User: A loop proline sits amid the site I'm looking at, on a carrier domain-containing protein from Burkholderiales.

The target sequence is MKSAILKAVEIDARSHEDILDWMTGYLAARLRTDSGSIDVNKQFIEYGLDSADAMRMVGDLEDYLGFELSPSLPYQYPTIDALAQALADLSANR

The starting minibinder, 66 residues long, is SLTPEVVDELFDKVFKRKGPRLTPENRAIILREKQAYEANPGLSLEEKEKRFNAFHDLTLSLLQSQ

Predicted structure:
Amino acid sequence: MKSAILKAVEIDARSHEDILDWMTGYLAARLRTDSGSIDVNKQFIEYGLDSADAMRMVGDLEDYLGFELSPSLPYQYPTIDALAQALADLSANR
Amino acid sequence: SLTPEVVDELFDKVFKRKGPRLTPENRAIILREKQAYEANPGLSLEEKEKRFNAFHDLTLSLLQSQ
Repeated sequence: MKSAILKAVEIDARSHEDILDWMTGYLAARLRTDSGSIDVNKQFIEYGLDSADAMRMVGDLEDYLGFELSPSLPYQYPTIDALAQALADLSANR
Repeated sequence: SLTPEVVDELFDKVFKRKGPRLTPENRAIILREKQAYEANPGLSLEEKEKRFNAFHDLTLSLLQSQ
């Protein structure tokens, strides 16, 4: 049986992982492709997402996460991996 | 990265999405701040970002306090 420390690490990774999975699925649906084909380190602009898309995604993220987000976040954290990590940090610090 | 035009859009997005959730009095407060921002179109990107962050923080503070 895994130690309590390993469980705590898995919970934190799952939180980042949950947001990562949500965003990967979100982008894949918009691009009409499989989640497995999404490169989480590729910038949103490289996928052709414009400012309206980014602001809509933040609104949908607010609905998913249940707390308020700045719509500037995708410009500060312009990849799925970076944004998901920032959102996990914000969630942990509530 | 942000552009000055995107920051203008961020003000509009916050006002449209979160403004209706404010009381009329509090909505008027943030509208006044948005209008003050719009009256200064020559601000640098850094100054625009700072004002946007303050605008969003004020909006959230009012939502929490009402």

How do they meet?

Model: That proline, target P71, lies against binder L10 and V14 from helix 1 and F52 from helix 3. Target M55 and Y75 offer more nonpolar surface, while the target's acidic E62, D63 and E68 face binder R17, K18 and R21. Every structure and binding effect here is computed, not measured.

User: What does K16A/L60V do?

Model: This mutant scores far above the start and becomes the parent sequence. On helix 3, the smaller V60 rests against target E68 just as leucine does. Position 16, on helix 1, has no lasting contact as lysine or alanine. The contacts don't explain the gain, and neither edit can be credited alone.

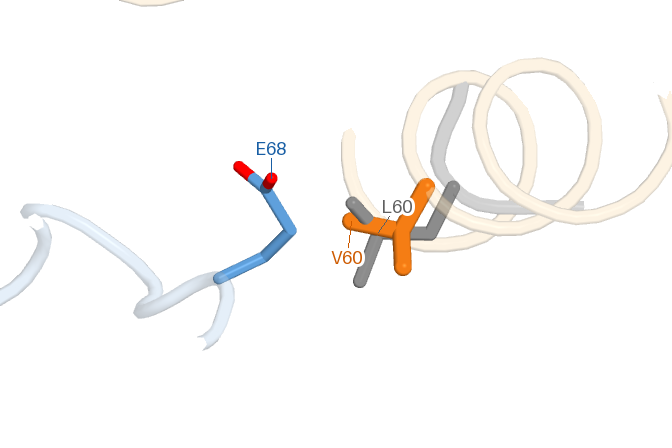
L60V beside target E68, with the old side chain gray, the new one orange and target residues blue. The close-ups each come from a single predicted structure, whose polar contacts are dashed; a bond that most other predictions lack is treated as absent in the text.

User: And L2M, in the binder's opening loop?

Model: It ranks better and is carried forward. Methionine keeps leucine's contact with target Y75, and binder F52 now also reaches target S72. The flexible side chain may let the neighboring surfaces settle together.

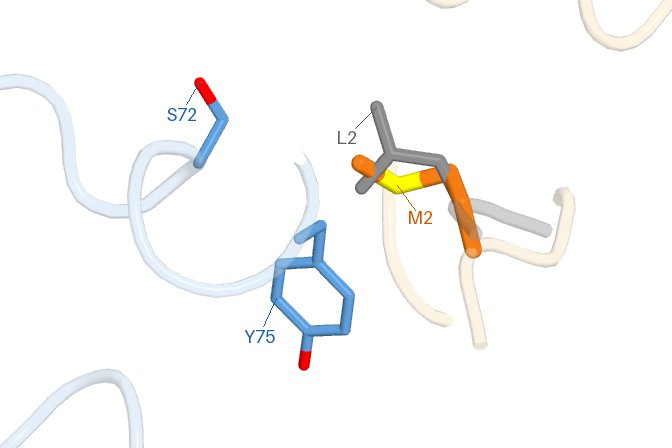
L2M with target S72 and Y75.

User: How does V6Q/H56Y fare?

Model: It scores below the parent sequence. Q6 on helix 1 still meets target Y75, and Y56 on helix 3 extends histidine's contacts along target L69, S70 and P71. However, binder K18 loses its hydrogen bond to the target L69 backbone, and binder E9 and F52 lose some packing. Accommodating the larger ring may cost more than it adds, though Q6 could also contribute.

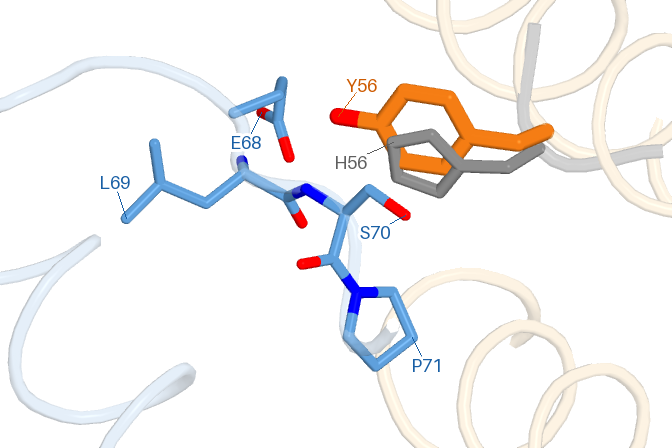
H56Y with target E68, L69, S70 and P71.

User: What about E9N, on helix 1?

Model: That edit is expected to hurt. Glutamate hydrogen-bonds to target S51 and leans on target M55. Asparagine holds neither contact, probably because it is too short.

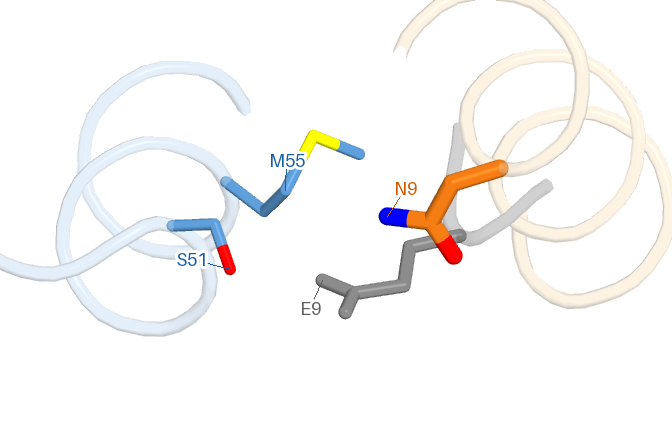
E9N near target S51 and M55.

User: And E9F?

Model: It also ranks worse, so E9 stays. The ring reaches target S51 and M55 but cannot supply the hydrogen bond, and binder R17 loses its salt bridge to target D63. Reach alone seems insufficient when the side chain is bulky and rigid.

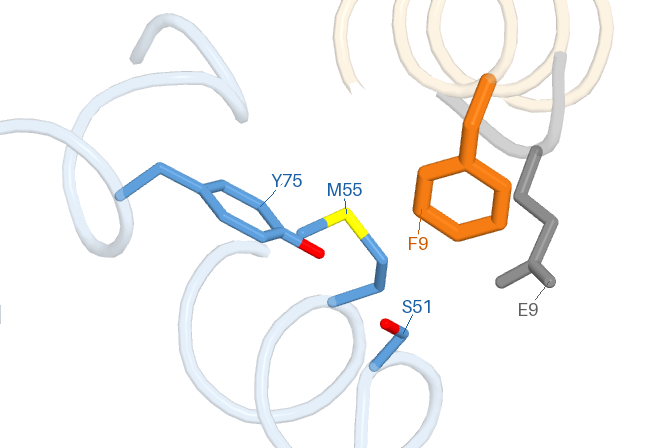
E9F with target S51, M55 and Y75.

User: What happens with L10N/K13I, both on helix 1?

Model: The result is a large predicted loss. L10 spans target M55, P71 and S72, whereas N10 retains only P71. I13 touches target M55 as lysine does. A short polar residue in this largely nonpolar center is the likelier culprit, though the edits aren't separated.

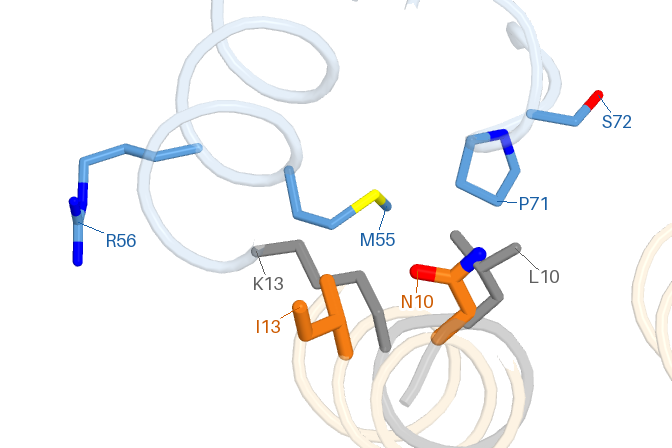
L10N/K13I with target M55, R56, P71 and S72.

User: And L10M/F52T?

Model: This mutant ranks far worse. M10 keeps leucine's contacts and adds target Y75, but T52 gives up the ring's hold on target P71 and S72, and the binder shifts. That points to lost aromatic packing as the probable cause.

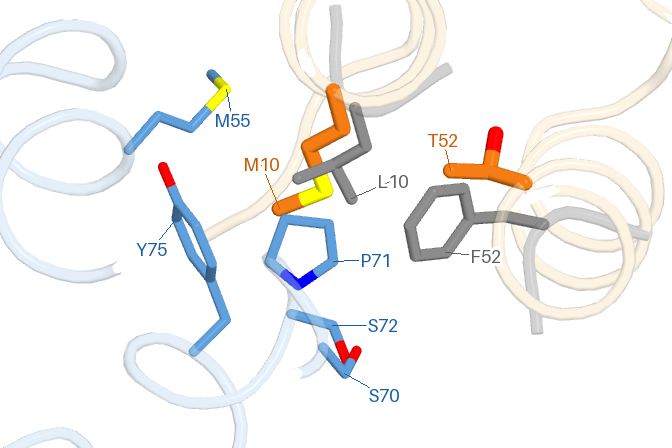
L10M/F52T with target M55, S70, P71, S72 and Y75.

User: How about E9H/R21Q?

Model: It scores far below the parent sequence. Neither new residue on helix 1 stays in touch with the target, so the hydrogen bond to target S51 and R21's salt bridge to target E68 both go. Binder L10 also leaves target M55. Either edit could be costly.

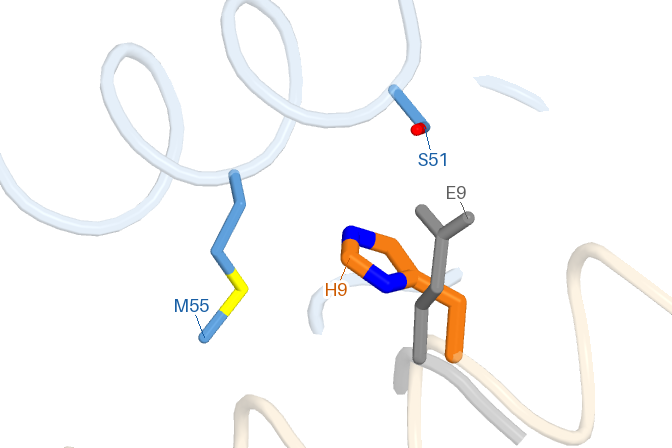
E9H near target S51 and M55.

User: What does L10D/R17K do?

Model: It is expected to hurt badly. The binder can't be placed reliably, so its new contacts are unknown. Aspartate puts charge where leucine covers nonpolar surface, and lysine may not match arginine's ability to engage target E62, D63 and the G59 backbone at once.

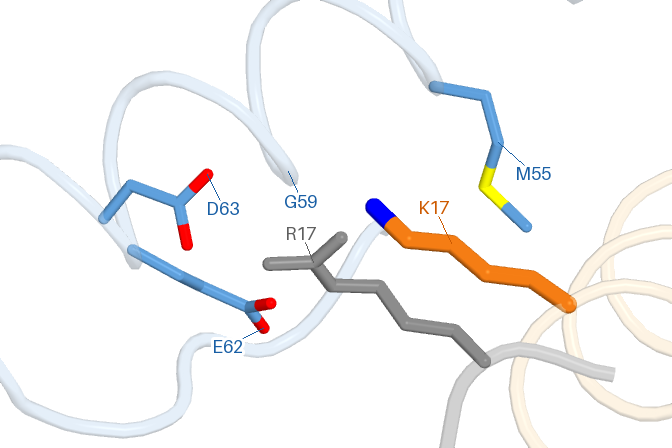
R17K with target M55, G59, E62 and D63.

User: And K18W, on the same helix?

Model: This single edit brings a large predicted loss. Lysine pairs with target E62 and E68 and hydrogen-bonds to the target L69 backbone. With tryptophan, no dependable binding arrangement emerges, suggesting that a bulky, uncharged ring suits this acidic spot poorly.

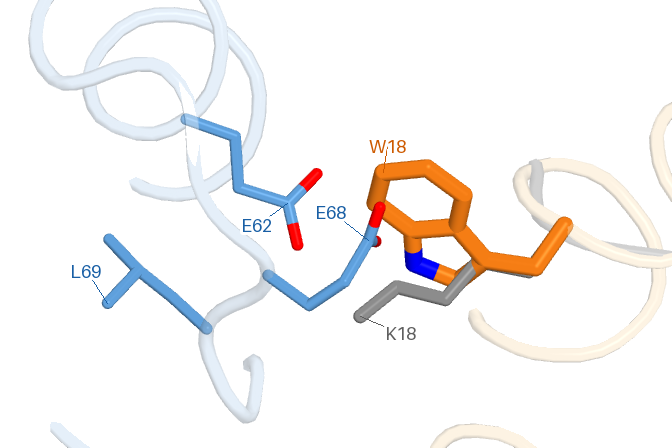
K18W laid onto the parent sequence's pose, with target E62, E68 and L69.

User: What about M2F/R21P?

Model: It ranks about level, and the parent sequence stands. The binder docks differently, with F2 on target P71 and S72 instead of Y75. P21 lacks the salt bridge to target E68, and proline tends to disturb helices. Given the new arrangement, the tie says little about R21's value in the original one.

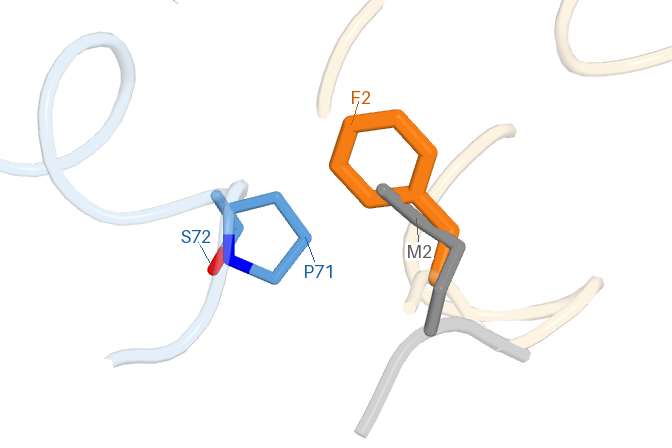
M2F with target P71 and S72, the old binder laid onto the new pose.

User: And M2N/K18N?

Model: There is no clear predicted change, and neither edit is kept. Again the binder sits differently: N2 leaves target Y75 and only grazes the P71 loop, while N18 trades the acidic patch for a hydrogen bond to target Q43 and contact with target I45. This doesn't show that asparagine can do lysine's job.

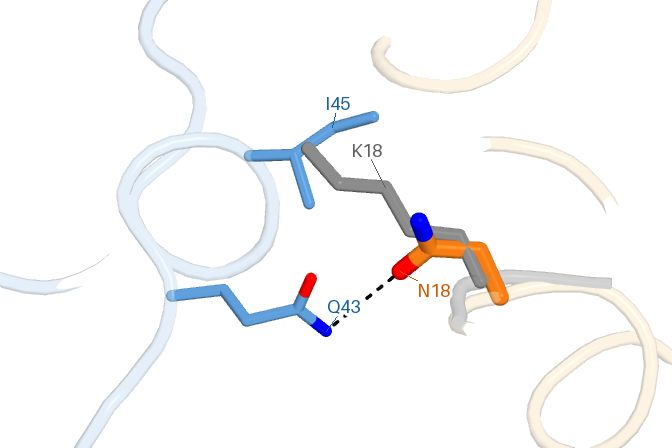
K18N with target Q43 and I45, the old binder laid onto the new pose.

User: How does K13W/E49M fare?

Model: It is a predicted gain, and both edits join the parent sequence. Where lysine meets only target M55, W13 covers target M55, G59 and P71 and hydrogen-bonds to the M55 backbone. Glycine's lack of a side chain plausibly leaves room for the broad ring. On helix 3, M49 just brushes target S72, where E49 has no lasting contact, and binder F52 lets go of that serine. W13 looks the likelier contributor, but no mutant isolates it.

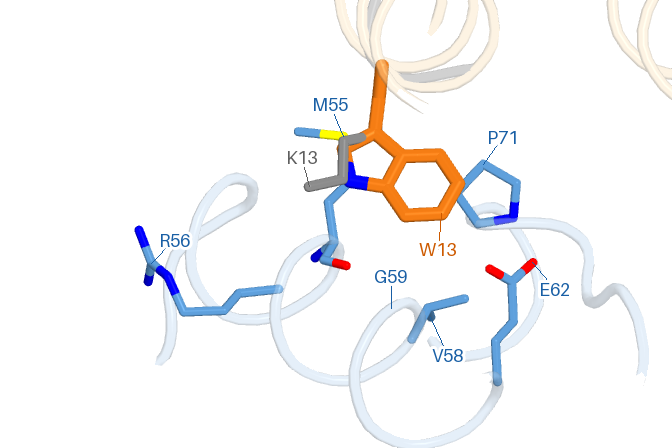
K13W with target M55, R56, V58, G59, E62 and P71.

User: What does E9M/N53R do?

Model: It scores about even and isn't adopted. M9 loses the hydrogen bond but still lies along target S51 and M55, so a long, flexible chain may be enough here. On helix 3, R53 drops asparagine's faint contact with target S72.

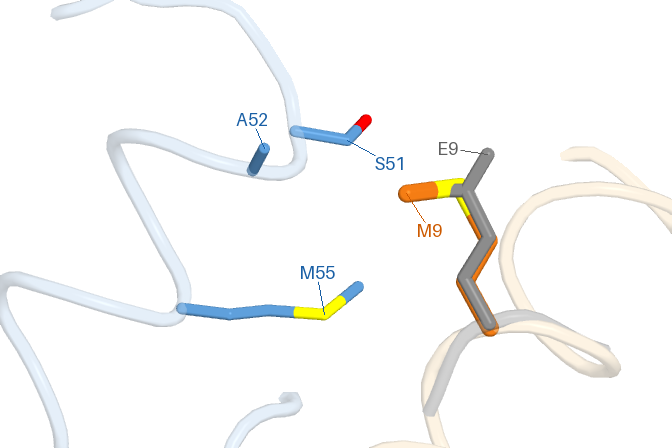
E9M with target S51, A52 and M55.

User: How about R17M/K18L, on helix 1?

Model: The pair scores far below the parent sequence. The salt bridges from these positions to target E62, D63 and E68 vanish, along with the hydrogen bonds to the target G59 and L69 backbones. The binder lands differently, with M17 skimming target Y75 and L18 holding no lasting contact. Nonpolar side chains probably cannot anchor the helix at the acidic patch.

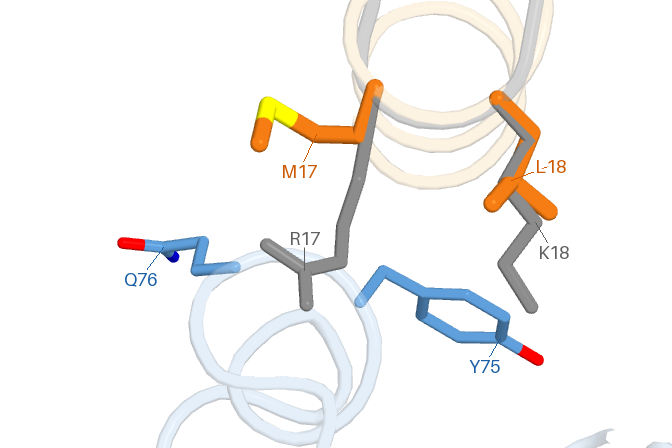
R17M/K18L with target Y75 and Q76, the old binder laid onto the new pose.

User: And E9M/L10M?

Model: This mutant ranks alongside the parent sequence, which stays unchanged. M9 again rests on target S51 and M55 without the hydrogen bond, and M10 covers target M55, P71 and S72 as leucine does. That tolerance strengthens the suspicion that F52T drives the earlier L10M/F52T loss.

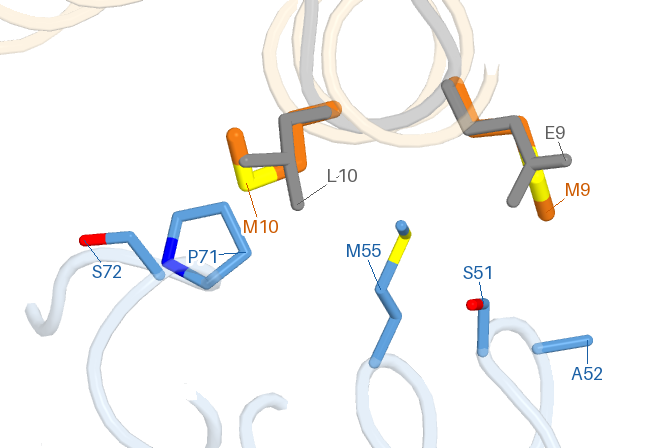
E9M/L10M with target S51, A52, M55, P71 and S72.

User: What happens with M2L/L10M?

Model: It is predicted to be roughly neutral and isn't kept. L2 meets target Y75 as methionine does. M10 holds target P71 and S72 but loses M55, while binder V6 picks up target S51. Methionine's earlier advantage at position 2 isn't apparent here, so it may depend on the surrounding residues.

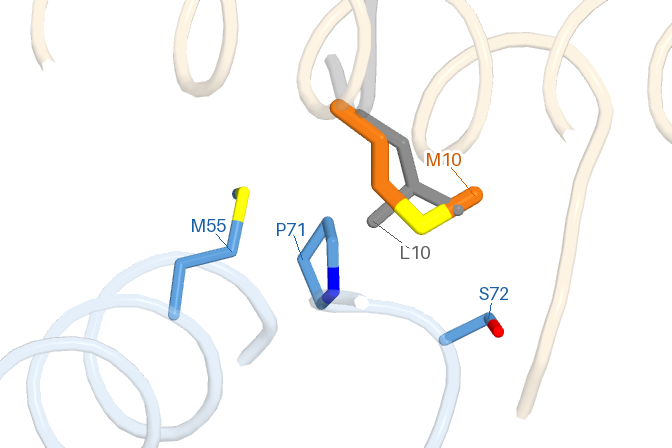
L10M with target M55, P71 and S72.

User: Which design ranks best overall?

Model: The one carrying L2M/K13W/K16A/E49M/L60V, which scores far above the start and has a confidently predicted interface.

Its sequence is SMTPEVVDELFDWVFARKGPRLTPENRAIILREKQAYEANPGLSLEEKMKRFNAFHDLTVSLLQSQ

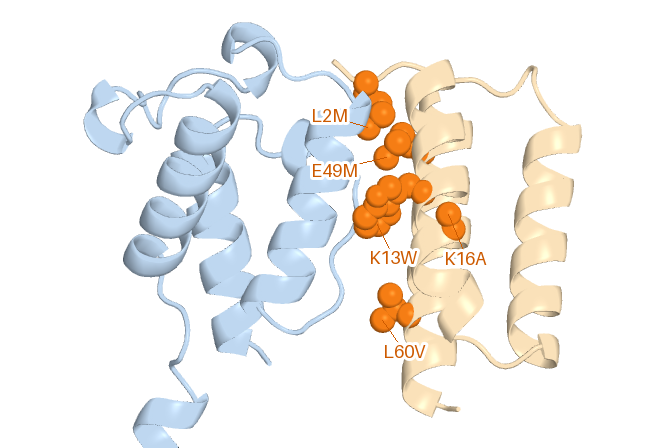
The whole final complex, with the target pale blue, the binder pale orange and the side chains that differ from the start as orange spheres.

User: What does this target want from a binder?

Model: The predictions favor a nonpolar center over target M55 and P71: leucine or methionine at binder position 10, an aromatic ring at 52 and probably tryptophan at 13, supported by V14. Beside it, they favor positive side chains facing target E62, D63 and E68, supplied by binder R17, K18 and, less certainly, R21.

At the edges, binder M2 and V6 cover target Y75, while binder H56 and V60 follow the target loop from E68 to S70. Binder position 9 appears to need a long, flexible side chain, glutamate or methionine, to reach target S51 and M55.

The predictions argue against short polar residues at binder positions 10 and 52, a short side chain or a ring at 9, enlarging 6 and 56 together, and nonpolar replacements for the charges facing the acidic patch.